Researcher: The target is the ubiquitin-like domain of DNA damage-inducible protein 1 from Kluyveromyces lactis: MNITVTYEHSDDVLGPFELSEDMSLIDLFALIDFKEESQIIFHNMKQLDTKNTNITLKEAGLQNHDMLLIKPKNPAS

The starting binder is a nanobody, numbered sequentially along its chain: QVQLQESGGGLVQAGGSLRLSCAASGRIDSSYTMGWFRQAPGTEREFVAAIILSSGSTYYADSVKGRFTISIDKAKNTVYLQMNSLKPEDTAVYYCAAWGRTSSSINIHYWGQGTQVTVSS

Here is the predicted structure of the unmutated complex.
Amino acid sequence: MNITVTYEHSDDVLGPFELSEDMSLIDLFALIDFKEESQIIFHNMKQLDTKNTNITLKEAGLQNHDMLLIKPKNPAS
Amino acid sequence: QVQLQESGGGLVQAGGSLRLSCAASGRIDSSYTMGWFRQAPGTEREFVAAIILSSGSTYYADSVKGRFTISIDKAKNTVYLQMNSLKPEDTAVYYCAAWGRTSSSINIHYWGQGTQVTVSS
Repeated sequence: MNITVTYEHSDDVLGPFELSEDMSLIDLFALIDFKEESQIIFHNMKQLDTKNTNITLKEAGLQNHDMLLIKPKNPAS
Repeated sequence: QVQLQESGGGLVQAGGSLRLSCAASGRIDSSYTMGWFRQAPGTEREFVAAIILSSGSTYYADSVKGRFTISIDKAKNTVYLQMNSLKPEDTAVYYCAAWGRTSSSINIHYWGQGTQVTVSS
């Protein structure tokens, strides 16, 4: 499946990534450099559930041509 | 700042092999991932391969698995893409990229200028 990653603070797009649907969510997060402690990730305008990352991309509900959005949890103030 | 310089592109016959190099200038620490993307005329840029510098873990697009190998020489700050069993559909400009974060929450990407790979039938 092809996954594109966008970032709130950047016009640059990472991807598209041609990935196996059987890839684990934790491997995806390592590849795209997502850090749950400081960031939030959205799938289809909804916050992706990151409590269990040992599931596959397919089990997480990702589909071909999906776009993910990474945002900071709390903007620096 | 990180600057990336690709080399090793060229013209090769189908079934042939080529090795791309990406030399990084500036400071790359182990928190970065390095990899390769490619773009053929009239197409969107597509992912080829990546290596996570901290773990050595590698990832490949399904279209190149078993044919391409990414590796790192940390002493030279250089990432390699060994391309075997090349096909005409591998023809593209190949871009080296490095990505990581400037802070705990802000991501940054660096891109090379690209090197042309042409695979003739």

Where does it sit?

Modeller: The binder's framework residues F37 and F47 lie against the target's L14 to F17 stretch. CDR2 meets a target helix bearing D27, A30 and L31, while CDR3 reaches the target's Y7, D33, K35, S38, Q39 and P72. All structures and binding effects here are computed estimates that experiments would have to confirm.

Researcher: The first trial is Y59E+S105G. In CDR2, Y59 rests on the target's M23, D27 and L31 and hydrogen-bonds to D27. In CDR3, S105 touches the target's S38 and P72, and its backbone bonds to Q39. Should I expect the pair to leave binding intact, or change it?

Modeller: Change it, much for the worse, in the prediction. No reliable pose emerges. Replacing a ring with a carboxylate beside the target's acidic D27 could cost packing and add repulsion, though this trial cannot separate the mutations.

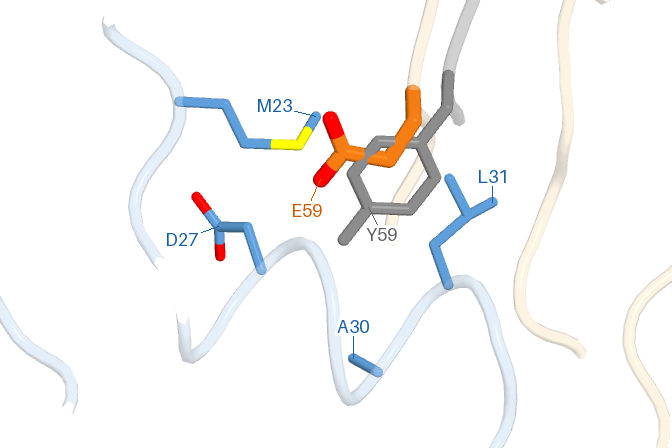
Y59E near the target's M23, D27, A30 and L31, with the old side chain gray, the new one orange and target residues blue. Dashes in these pictures mark polar contacts in a single prediction; a bond that most other predictions lack is treated as absent in the text.

Researcher: Next is S105G+N107G, again from the starting design. N107, also in CDR3, lies against the target's Y7 and hydrogen-bonds to Q39. Does this leave predicted binding unchanged?

Modeller: No, predicted binding goes up, and this becomes the parent sequence. G105 keeps the backbone bond to the target's Q39, while G107 only grazes Y7 and Q39. The binder's W99 gains packing on the target's F17 and I32, so the glycines may let the loop settle better. This also makes Y59E the likelier cause of the earlier loss.

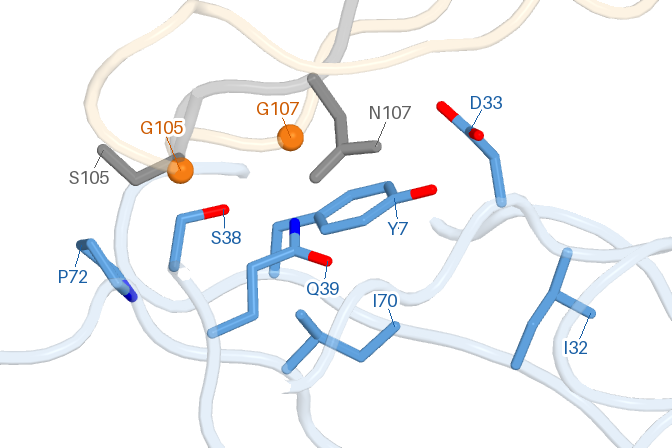
S105G+N107G with the target's Y7, S38, Q39 and P72.

Researcher: G105 holds the target's Q39 through its backbone alone. Does G105T confer improved recognition in the model?

Modeller: No, modelled recognition worsens sharply, and no pose can be trusted. Threonine branches right beside the backbone, so it may crowd this spot or restrict the loop's shape.

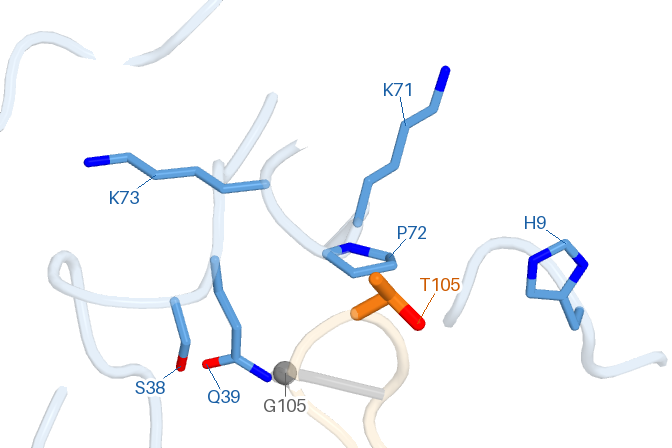
G105T laid onto the parent's pose, near the target's S38, Q39 and P72.

Researcher: In CDR3, I106 leans on the target's P72. For predicted binding, is I106A an upgrade or a downgrade?

Modeller: Neither; a sideways move, so the parent sequence keeps I106. Alanine hardly reaches the target's P72, which suggests that this hydrophobic contact contributes little.

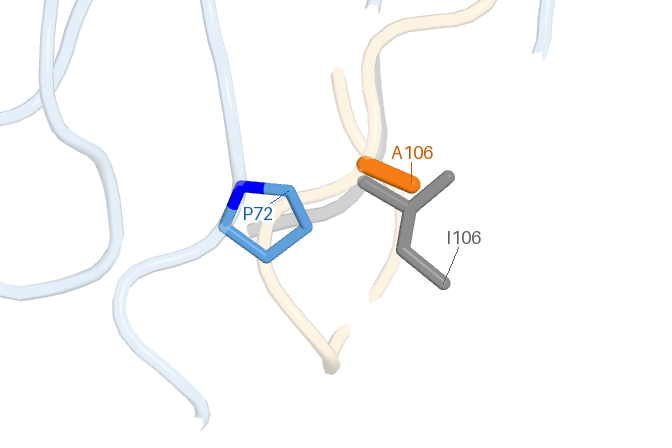
I106A beside the target's P72.

Researcher: S31, in CDR1, only brushes the target's D33. How does S31I look for binding in the model?

Modeller: Very poor; predicted binding deteriorates badly, with no dependable pose. So slight an original contact does not explain the result.

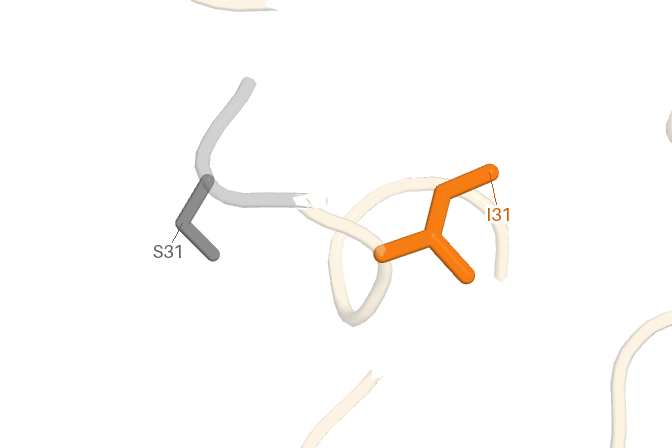
S31I laid onto the parent's pose, with no target residue close enough to draw.

Researcher: Now T33I+G107S. The binder's T33, in CDR1, lightly touches the target's A30, L31 and D33, and G107 skims Y7 and Q39. Should I expect binding to stay intact, or change?

Modeller: Expect a change for the worse. I33 packs on the target's D33, S107 packs on Y7, and the binder's R45 gains a salt bridge to D12. Added contacts are no guarantee: a hydrophobic group against aspartate may be a poor match, or serine may stiffen CDR3.

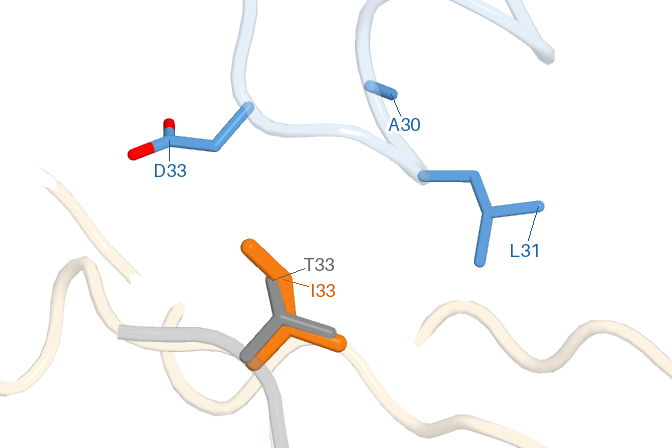
T33I beside the target's A30, L31 and D33.

Researcher: Take S31R+Y59F. S31 is at the edge of the target's D33, and in this parent Y59 rests on M23 and L31. Is predicted binding unchanged?

Modeller: No, it goes up, and both mutations enter the parent sequence. F59 covers the target's D27, A30 and L31, so losing the hydroxyl may seat the ring better on the helix. R31 still scarcely touches the target's D33, although its charge could suit that acid. Neither mutation can claim the gain alone.

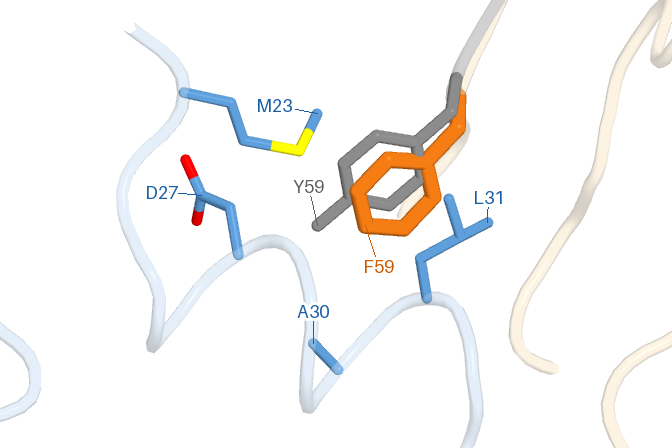
Y59F against the target's M23, D27, A30 and L31.

Researcher: In F59Y+S104V, F59 starts on the target's D27, A30 and L31, while S104, in CDR3, grazes S38, P72, N74 and S77. Does the pair improve modelled recognition?

Modeller: No, modelled recognition worsens. Y59 keeps only the target's L31, and V104 makes just faint contact with S38 and P72. Thinner packing on the helix is a plausible cause, but valine may share the blame.

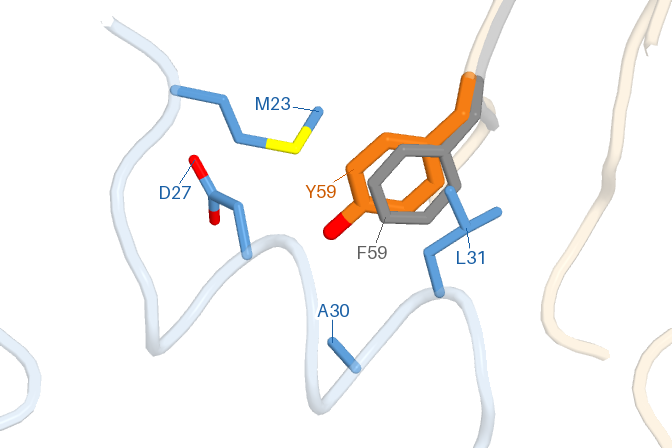
F59Y by the target's M23, D27, A30 and L31.

Researcher: W99, in CDR3, sits among the target's L14, F17 and I32 and hydrogen-bonds to the backbone of L31. Is W99F a predicted upgrade or downgrade?

Modeller: A large predicted downgrade, without a credible pose. Phenylalanine is smaller and lacks the indole NH, so it probably fills this hydrophobic patch less well, and its ring cannot donate that hydrogen bond.

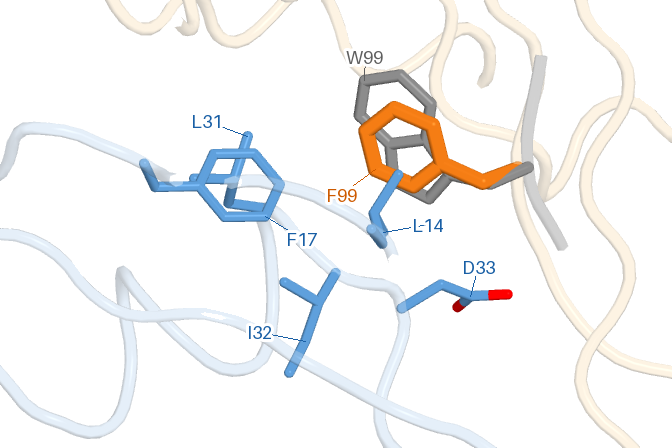
W99F among the target's L14, F17, L31, I32 and D33.

Researcher: Then F59Y+R101Y. F59 lies on the target helix. R101, in CDR3, packs on the target's D33, K35 and Q39 and forms a salt bridge with D33, despite K35's positive charge nearby. How does the pair look?

Modeller: Poor; computed binding deteriorates greatly. Y59 touches the target's M23, D27 and L31. Y101 still packs on the target's D33 and K35, but a neutral ring cannot make the salt bridge. That loss may matter, though two positions change together.

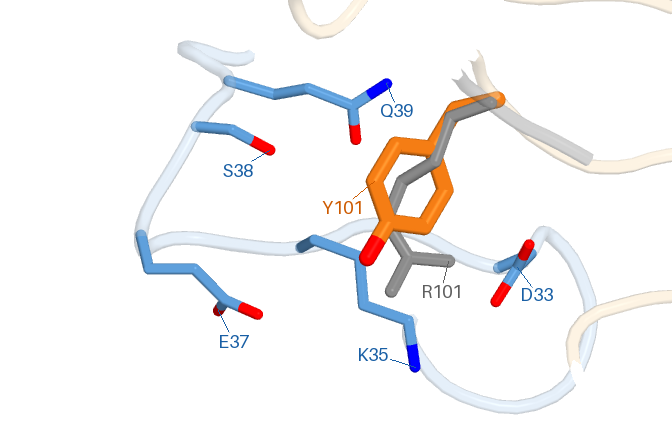
R101Y near the target's D33, K35, S38 and Q39.

Researcher: I52, in CDR2, packs against the target's A30. Should I expect I52F to leave binding intact?

Modeller: No, expect a large change for the worse. F52 reaches the target's A30 and L31, while the binder's F59 leaves A30 and picks up L19. The bigger ring seems to displace its neighbour from the helix.

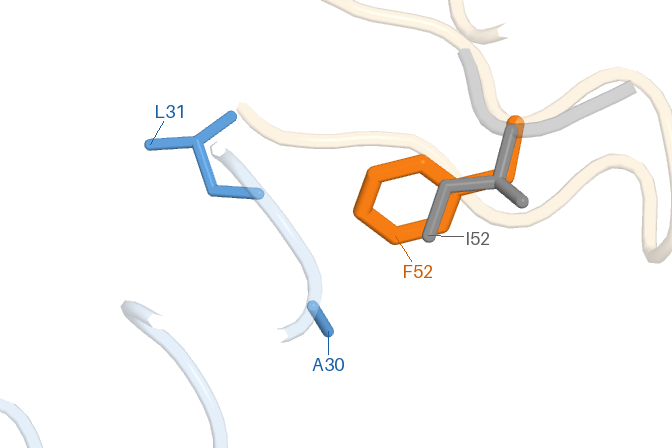
I52F beside the target's A30 and L31.

Researcher: G107 has only glancing contact with the target's Y7 and Q39. Does G107R leave predicted binding unchanged?

Modeller: No, it goes far down in the prediction. R107 packs on and hydrogen-bonds to the target's Y7 and forms a salt bridge with D12, but the pose shifts. The binder's W99 loses the target's I32, and R101 stops packing on D33. Accommodating arginine apparently costs more than its new bonds return.

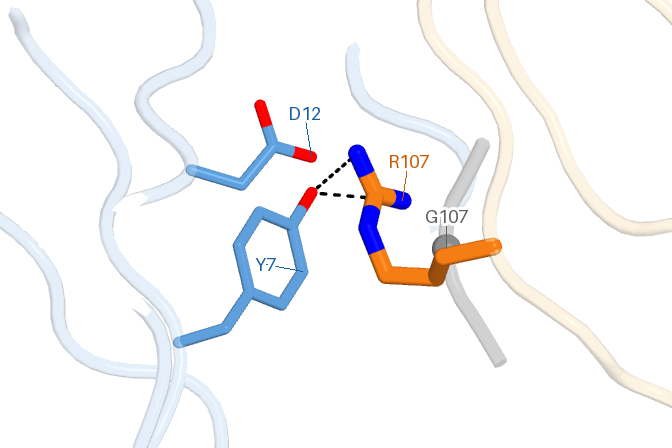
G107R with the target's Y7 and D12, the old binder laid onto the new pose.

Researcher: Consider F59Y+G100K. F59 covers the target's D27, A30 and L31, and G100, in CDR3, is marginally in contact with D33. Does modelled recognition improve?

Modeller: No, it worsens markedly in the model. Y59 trades the target's A30 for M23, and K100 remains at the fringe of D33 without a salt bridge. Lysine might disturb the loop between the binder's W99 and R101, but the contacts do not account for so large a drop.

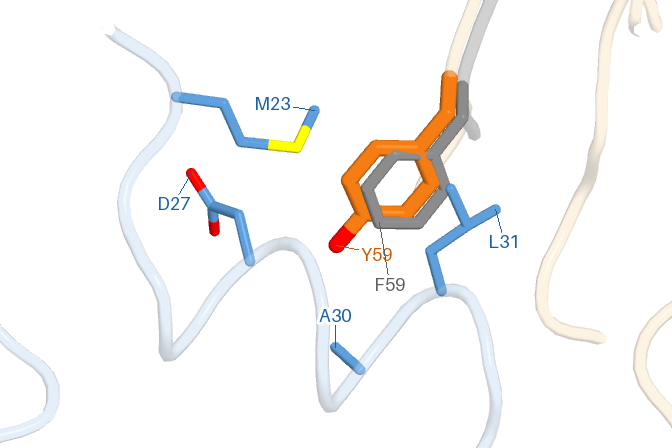
F59Y alongside the target's M23, D27, A30 and L31.

Researcher: Next, R101N+H109Y. R101 pairs with the target's D33, and H109, in CDR3, rests on Y7 and D12. Is that an upgrade or a downgrade for predicted binding?

Modeller: A predicted downgrade. N101 hydrogen-bonds to the target's I32, D33 and Q39, and Y109 keeps the histidine's partners. Meanwhile the binder's F47 loses the target's L31, and F59 loses A30. Neutral hydrogen bonds may not make up for the salt bridge and that packing, though neither mutation is isolated.

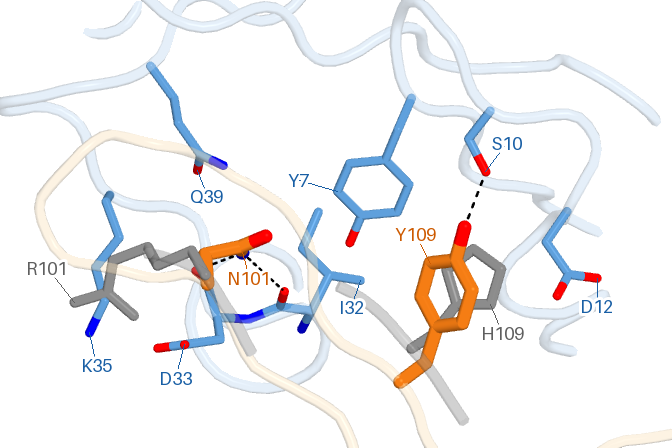
R101N+H109Y with the target's Y7, D12, I32, D33 and Q39.

Researcher: In G105M+H109N, G105 begins with its backbone bond to the target's Q39, and H109 on Y7 and D12. How does this look for binding?

Modeller: Very poor; modelled binding falls steeply. M105 loses that bond, while N109 touches the target's D12 and bonds to the V13 backbone. The binder's R45 loses its bond to the target's G15, W99 loses I32, and R101 loses the D33 salt bridge. Bulk at 105 may unseat the loop, though asparagine could contribute.

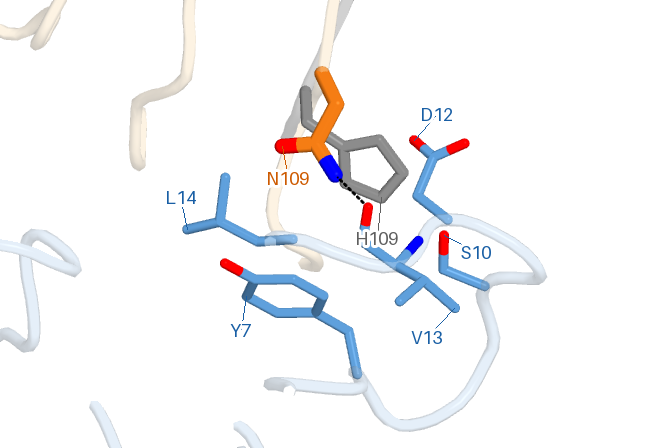
H109N near the target's Y7, D12, V13 and L14.

Researcher: H109L alone replaces that same histidine lying on the target's Y7 and D12. Should I expect binding to stay intact, or change?

Modeller: Expect a large change for the better, and this becomes the parent sequence. L109 packs along the target's D12, V13 and L14, and the binder's F37 gains contact with L14. Leucine probably extends the hydrophobic cluster around L14, which histidine, tyrosine and asparagine do not pack against.

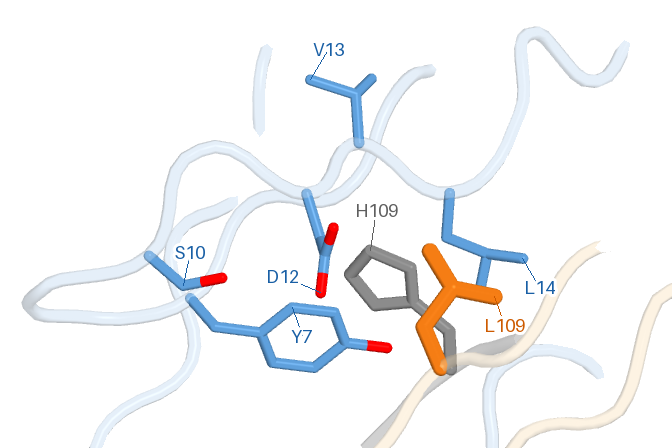
H109L near the target's Y7, D12, V13 and L14.

Researcher: Now R101Q+G105V. R101 bridges to the target's D33 and packs on K35 and Q39, while G105 bonds to Q39. Is predicted binding unchanged?

Modeller: No, predicted binding drops a long way. Q101 hydrogen-bonds to the target's D33, S38 and Q39 but has no charge to pair. V105 touches the target's S38 and P72 without the Q39 bond, and the binder's I106 comes off P72. Either lost polar link could be responsible.

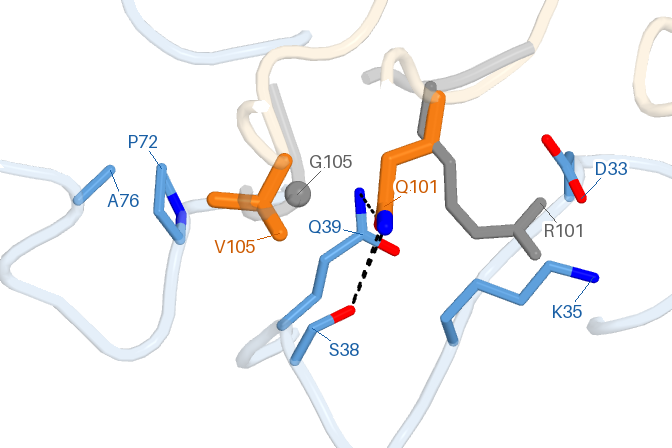
R101Q+G105V with the target's D33, K35, S38, Q39 and P72.

Researcher: For G105K+I106V, the original contacts are G105's backbone bond to the target's Q39 and I106's packing on P72. Does recognition improve in the model?

Modeller: No, modelled recognition is far worse. K105 lies on the target's S38 without the Q39 bond, and V106 has no lasting contact. The binder's R101 exchanges its salt bridge to the target's D33 for a hydrogen bond to S38. Since I106A is tolerated earlier, lysine is the likelier cause.

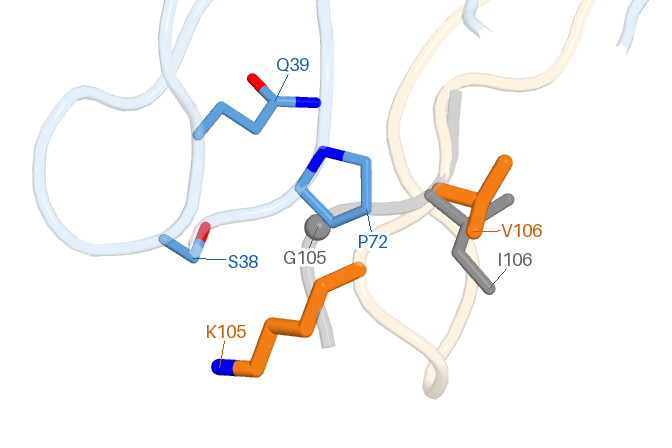
G105K+I106V by the target's S38, Q39 and P72.

Researcher: In R31Q+G107R, R31 starts just within reach of the target's D33, and G107 skims Y7 and Q39. For predicted binding, upgrade or downgrade?

Modeller: A large predicted downgrade. Q31 makes no consistent contact. R107 packs on the target's Y7 and pairs with D33, but the binder's W99 loses I32 and G105 loses its bond to Q39. This resembles G107R alone, suggesting that arginine disturbs the loop, while R31Q's share is unknown.

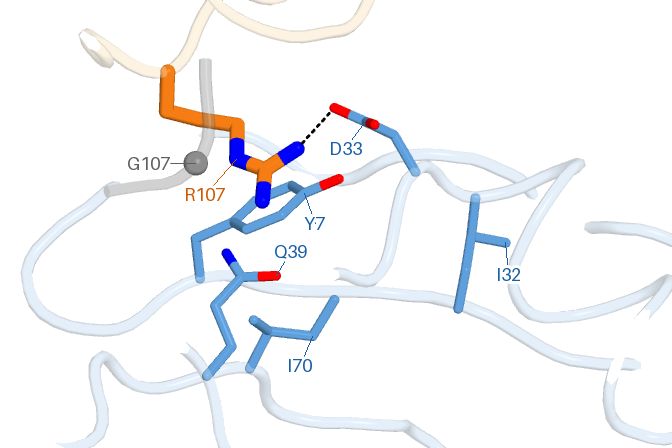
G107R among the target's Y7, I32, D33 and Q39.

Researcher: Which design comes out best overall?

Modeller: The one carrying S31R+Y59F+S105G+N107G+H109L, which has a confident modelled interface and is predicted to bind far better than the start: QVQLQESGGGLVQAGGSLRLSCAASGRIDSRYTMGWFRQAPGTEREFVAAIILSSGSTFYADSVKGRFTISIDKAKNTVYLQMNSLKPEDTAVYYCAAWGRTSSGIGILYWGQGTQVTVSS

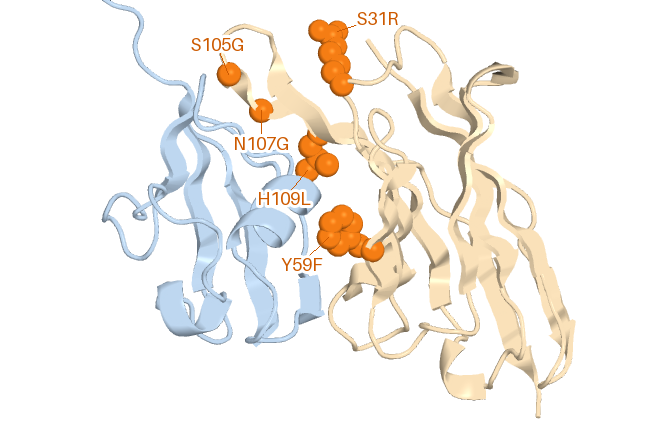
The final complex, with the target pale blue, the binder pale orange and side chains that differ from the start as orange spheres.

Researcher: So what does this target want from a binder?

Modeller: The predictions favor hydrophobic cover over the target's L14, F17, L31 and I32, supplied by the binder's F37, F47, W99 and L109. Tryptophan at 99 and leucine at 109 have the clearest support, from single mutations. The binder's R45 and F47 also hydrogen-bond to the target's backbone at G15 and P16. Against the target helix, isoleucine at 52 is preferred to a ring, and phenylalanine appears to suit 59, although it is never changed alone.

On the polar side, the predictions favor arginine at 101 for the target's D33, and glycines at 105 and 107, with the 105 backbone bonding to the target's Q39. The evidence for R101, like that for R31, comes only from paired mutations. Position 106 tolerates alanine. They argue against branched or long side chains at 105, arginine at 107, isoleucine at 31 and probably an acid at 59. New hydrogen bonds and salt bridges are not expected to help when they come at the cost of the existing packing.